# Mutations in a minibinder against hydrogenase maturation protease

The target is the hydrogenase maturation protease of *Prochlorothrix hollandica*.

Target sequence: MGKTLGKTLIIGYGNTLRQDDGVGYGMAETVAEWGLPGVTCRSVHQLTPDLALLLVEVEQVIFIDVFRWQGEPGDRPSYRVEPVAVGGTRNPVGHSCNPRSILALGRSLFGATCTATWLLIPGQDFGFGETLSPLTIAAQAEALAYLNAILIPDAPS

Starting binder sequence: GKGGKLTKEERIEDLEWLIEQLEYIISVGDSEEEEYKSDIKRYKKSGDYSDAEIAKKMLKKVQKRKKHAKKSLKFLKKELKKLQ

All structures and binding outcomes described here are computed predictions, not measurements.

## Step 1: D to S at position 14, L to K at position 15

Put simply, these mutations are predicted to make the binder stick far less tightly. In the starting baseline, both first-helix residues rest against target L109, and D14 forms a salt bridge with target R90. The variant cannot be placed reliably, perhaps because it gives up a charge pair and a hydrophobic contact together. Neither mutation is kept.

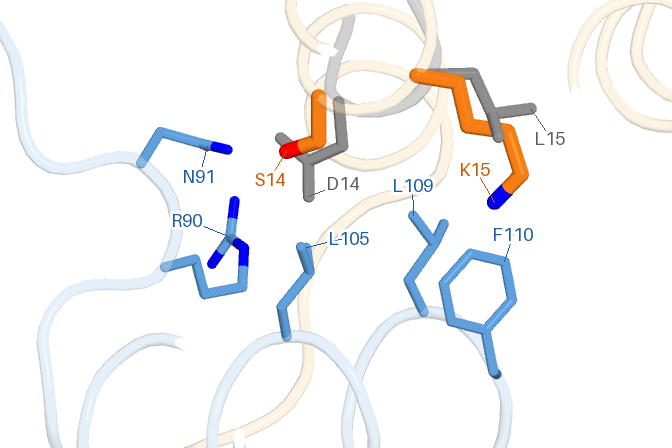
D to S at position 14 and L to K at position 15, overlaid on the baseline pose near target R90 and L109, with old side chains gray, new ones orange and target residues blue. Only one of the repeated predictions is pictured each time, with dashes for its possible hydrogen bonds; the discussion ignores those that don't recur across predictions.

## Step 2: I to S at position 25

With this mutation, predicted affinity falls sharply, and the baseline stands. Binder I25, in the first helix, lies against target T48, whereas the serine variant finds no dependable binding mode. A small polar side chain probably cannot replace isoleucine's nonpolar bulk.

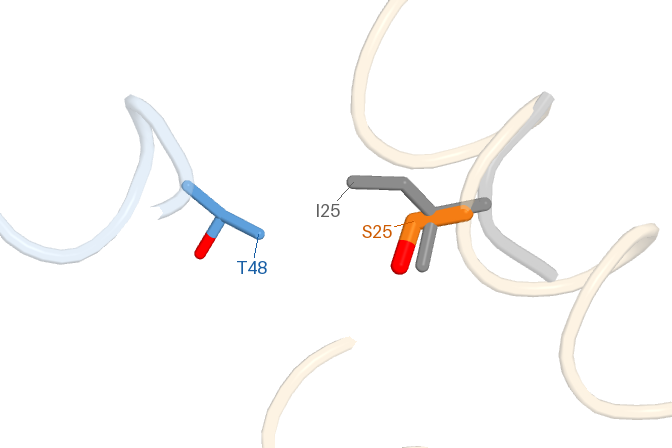
I to S at position 25, beside target T48.

## Step 3: E to I at position 33, A to F at position 55

What this variant does to predicted binding is improve it, and it becomes the baseline. Binder position 33 makes no lasting contact in either form. In the second helix, F55 reaches target F128, which alanine does not, and binder Y24 also gains contact with target H95. Aromatic packing is a plausible cause, although neither mutation is tested alone.

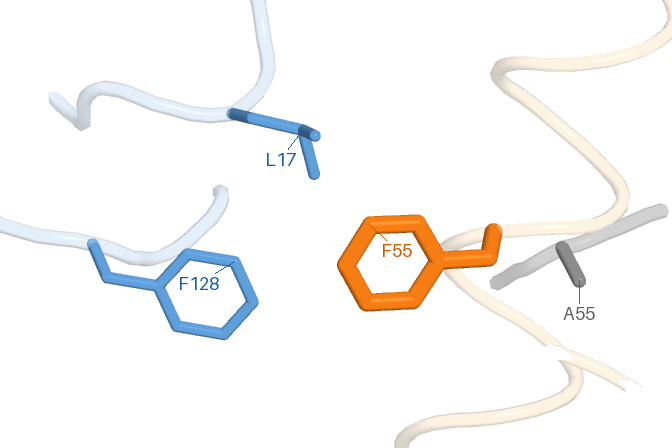
A to F at position 55, with target L17 and F128.

## Step 4: L to V at position 6, I to V at position 54

These mutations are expected to loosen binding and are discarded. In the binder's N-terminal loop, L6 touches target S108 and L109, but V6 reaches only S108. Position 54 stays against target E130. Shorter side chains may fill the interface less well, though their separate effects are unknown.

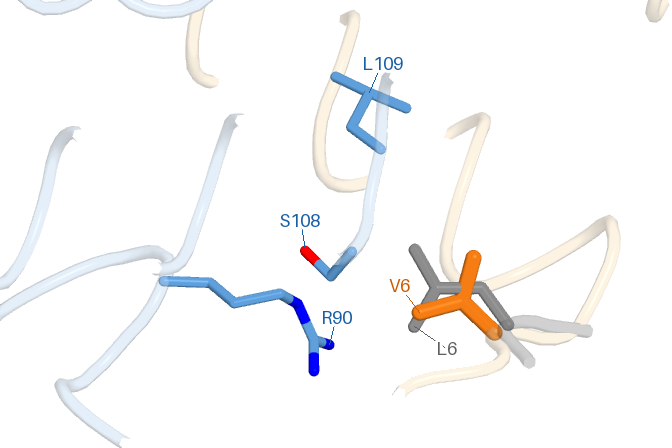
L to V at position 6, near target R90, S108 and L109.

## Step 5: I to Q at position 54

Here the binder changes at a single site, and its computed affinity falls. Binder I54 rests on target E130, whereas glutamine contacts target F128 instead. The flexible, polar amide may pack less snugly than a branched hydrocarbon, and isoleucine is retained.

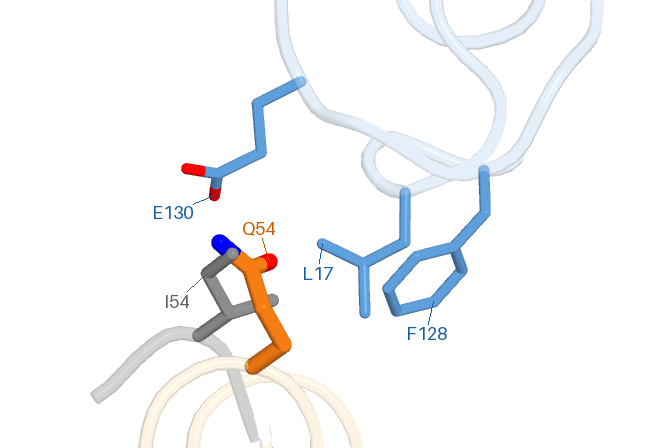
I to Q at position 54, with target L17, F128 and E130.

## Step 6: W to E at position 17, I to T at position 25

Relative to the baseline, this pair greatly reduces predicted binding and is dropped. Binder W17 spreads across target P49, N91 and P92, while I25 meets target T48; the variant yields no trustworthy complex. Aromatic rings stack well on proline, which glutamate is unlikely to mimic, but step 2 suggests that the polar replacement at position 25 could also be costly.

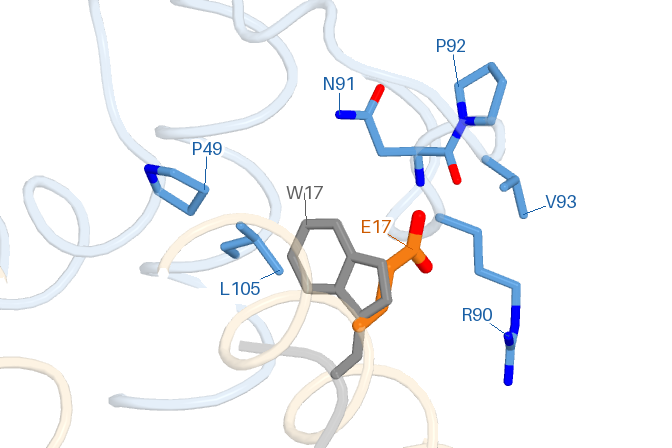
W to E at position 17, among target P49, N91 and P92.

## Step 7: D to N at position 14

In short, asparagine is predicted to weaken the binder's hold, so D14 stays. N14 still touches target L109 but forms no salt bridge with target R90, and binder W17 trades its contact with target P92 for R90. Since the two side chains are similar in size, the lost charge is the likely cause.

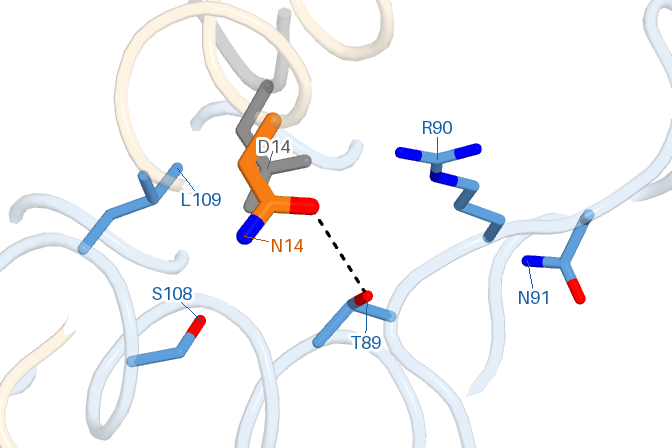
D to N at position 14, near target R90 and L109.

## Step 8: F to L at position 55, R to K at position 65

Modelled affinity drops steeply with these mutations, and neither is adopted. Binder F55 sits against target F128, whereas L55 merely grazes target L17. Arginine and lysine at position 65 both only brush target Q46. The contacts point to the lost aromatic pairing, consistent with step 3, without isolating it.

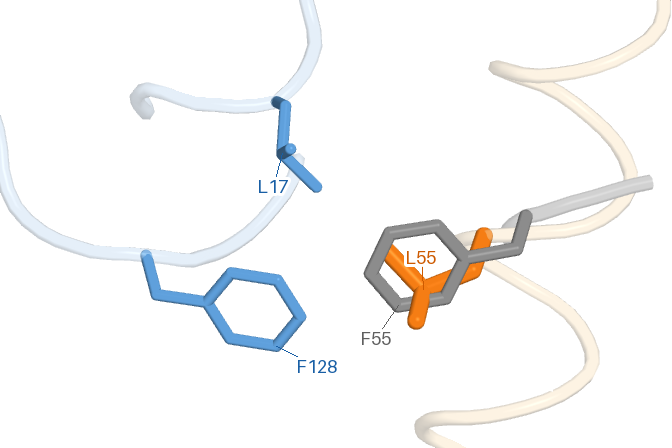
F to L at position 55, with target L17 and F128.

## Step 9: M to K at position 58, L to F at position 76

The predicted effect of this variant is much weaker binding, leaving the baseline unchanged. In the second helix, M58 lies against target L17 and H45, and L76 against target L53 and F110. No reliable arrangement emerges for the variant. A charge in methionine's place could be poorly accommodated, as could a rigid ring in leucine's.

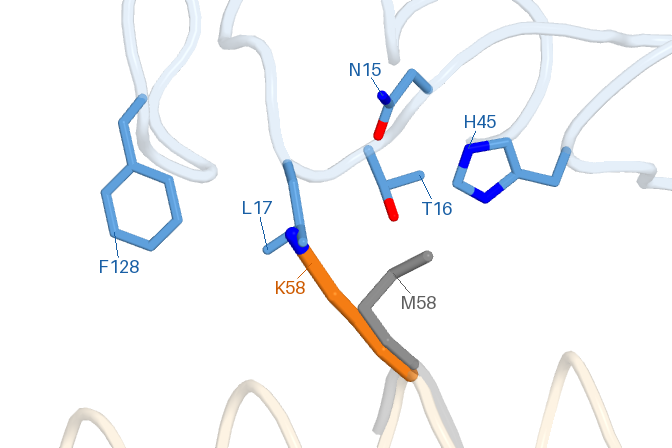
M to K at position 58, overlaid on the baseline pose near target L17 and H45.

## Step 10: L to E at position 15, L to M at position 76

These mutations are expected to make the binder hold far less tightly, and both are set aside. Binder E15 still meets target L109, but now brings a carboxylate to a hydrophobic neighbor. M76 keeps leucine's contact with target F110 and loses target L53. Either change could account for the decline.

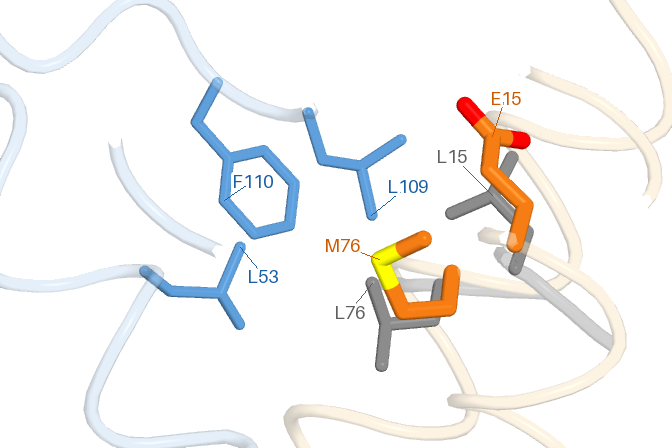
L to E at position 15 and L to M at position 76, with target L53, L109 and F110.

## Step 11: G to P at position 3, R to D at position 65

With this pair, computed affinity rises, and both mutations enter the baseline. Binder loop position 3 has no persistent target contact before or after. Where R65 only skims target Q46, D65 hydrogen-bonds to the backbone of target H45. Elsewhere, binder Y36 gains target L17, while binder Q21 and Y24 lose target P49 and H95, respectively. The new hydrogen bond may explain the gain, although proline could contribute by stiffening the loop.

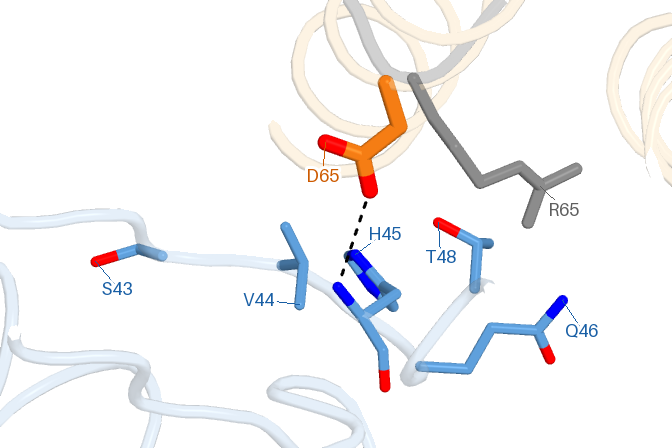
R to D at position 65, beside target H45 and Q46.

## Step 12: K to R at position 57

What arginine does to modelled binding is strengthen it, and it is carried forward. Both side chains form a salt bridge from the second helix to target E130, and binder Y36 loses its contact with target L17. The contacts thus do not explain the gain, though arginine's broad guanidinium group may pair better with the carboxylate.

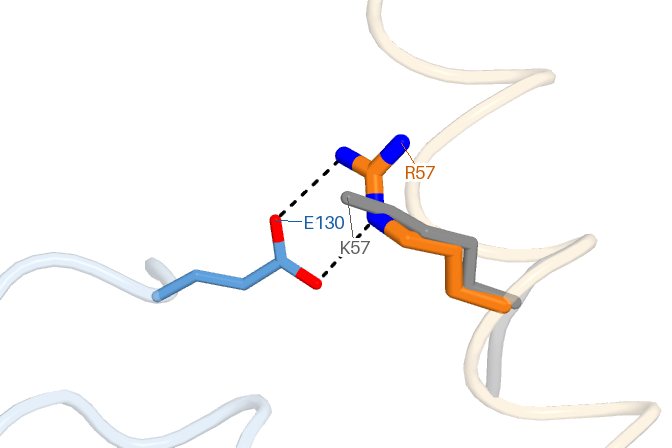
K to R at position 57, with target E130.

## Step 13: E to S at position 13, L to A at position 18

Put simply, the predicted grip slackens, and the baseline is retained. Binder position 13 loses only a glancing contact with target R90. L18 spans target P49, L105 and F110, whereas alanine reaches just P49, probably leaving a hydrophobic gap. Nearby, binder D14 and W17 gain contacts, but binder L6 and R11 lose interactions with target L109, and binder E10 loses its salt bridge to R90.

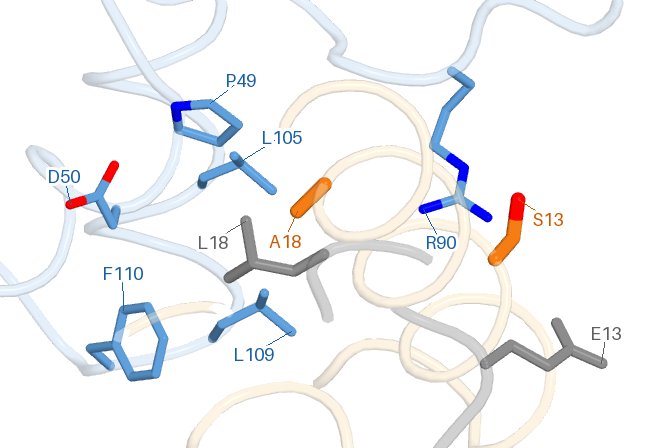
E to S at position 13 and L to A at position 18, with target P49, R90, L105 and F110.

## Step 14: D to Y at position 14, F to L at position 75

Predicted affinity holds roughly steady through these mutations, which are not adopted. Binder positions 10 and 14 lose their salt bridges to target R90, and position 75 loses its hold on target L53. Y14 keeps target L109 and adds target V93. This extra packing, which asparagine lacks in step 7, may offset the losses.

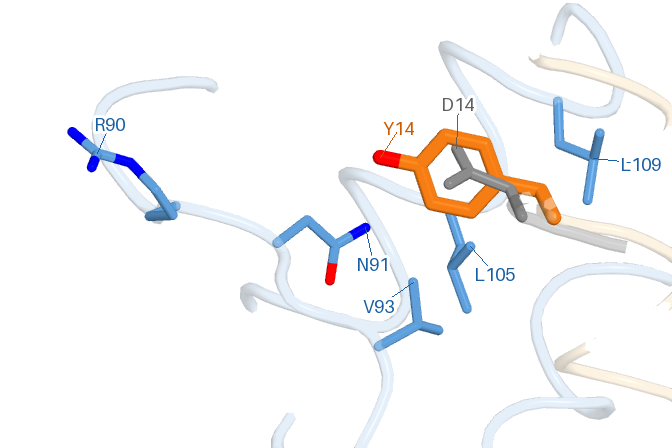
D to Y at position 14, near target R90, V93 and L109.

## Step 15: E to I at position 10, L to F at position 76

This variant markedly reduces computed binding and is discarded. Binder E10 pairs with target R90, whereas I10 scarcely reaches target R90 and S108. F76 retains target L53 and F110 and adds target D50, while binder L6 and R11 lose interactions with target L109. The missing charge pair or the bulkier ring may be responsible; as in step 9, F76 is not tested alone.

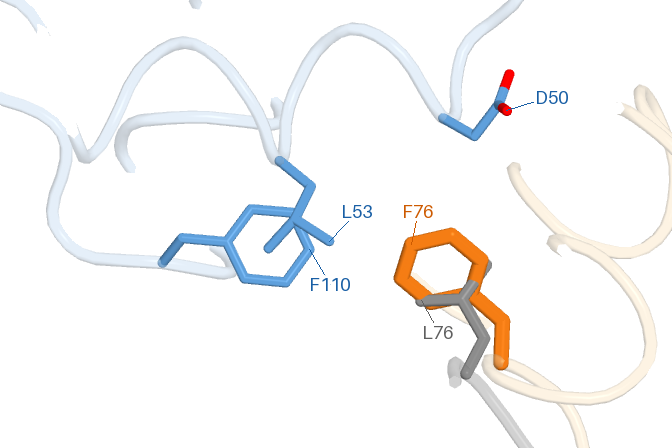
L to F at position 76, with target D50, L53 and F110.

## Step 16: D to Y at position 14, D to Y at position 65

The two tyrosines are predicted to make the binder stick much less tightly, and neither is kept. Y14 exchanges the salt bridge with target R90 for a hydrogen bond to its backbone and touches target L105 and L109; binder E10 also loses its salt bridge. Y65 rests on target T48, giving up the hydrogen bond to target H45. Because Y14 appears tolerated in step 14, position 65 is the likelier cause.

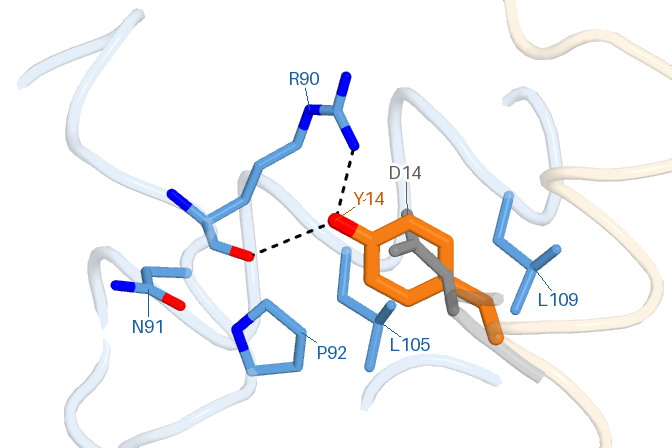
D to Y at position 14, with target R90, L105 and L109.

## The resulting design and the target's preferences

The best design is the baseline set in step 12, predicted to bind far better than the start through a confidently modelled interface. It carries G to P at position 3, E to I at position 33, A to F at position 55, K to R at position 57 and R to D at position 65.

Final binder sequence: GKPGKLTKEERIEDLEWLIEQLEYIISVGDSEIEEYKSDIKRYKKSGDYSDAEIFKRMLKKVQKDKKHAKKSLKFLKKELKKLQ

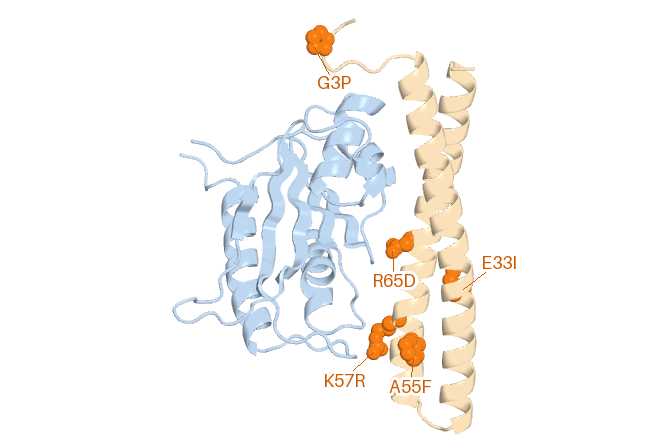
The final complex, with the target pale blue, the binder pale orange and side chains that differ from the start as orange spheres.

Along the binder's N-terminal loop and first helix, the predictions favor substantial hydrophobic side chains: L6 and L15 against target L109, W17 against target P49, L18 among target P49, L105 and F110, and I25 against target T48. Beside them, acidic residues at positions 10 and 14 pair with target R90, although tyrosine may be tolerated at 14.

On the second helix, they favor isoleucine at 54 and arginine at 57 for target E130, an aromatic ring at 55 for target F128, methionine at 58 for target L17 and H45, a short hydrogen-bond acceptor at 65 for the H45 backbone, and leucine at 76 for target L53 and F110. Binder K61 and S72 hydrogen-bond to target T16 and D50, respectively, but remain untested.

The predictions disfavor shrinking the hydrophobic anchors, making them polar or charged, and removing a salt bridge without compensating packing. The evidence is most direct at positions 14, 25, 54 and 57, where single mutations isolate the effect; elsewhere it is inferred from pairs.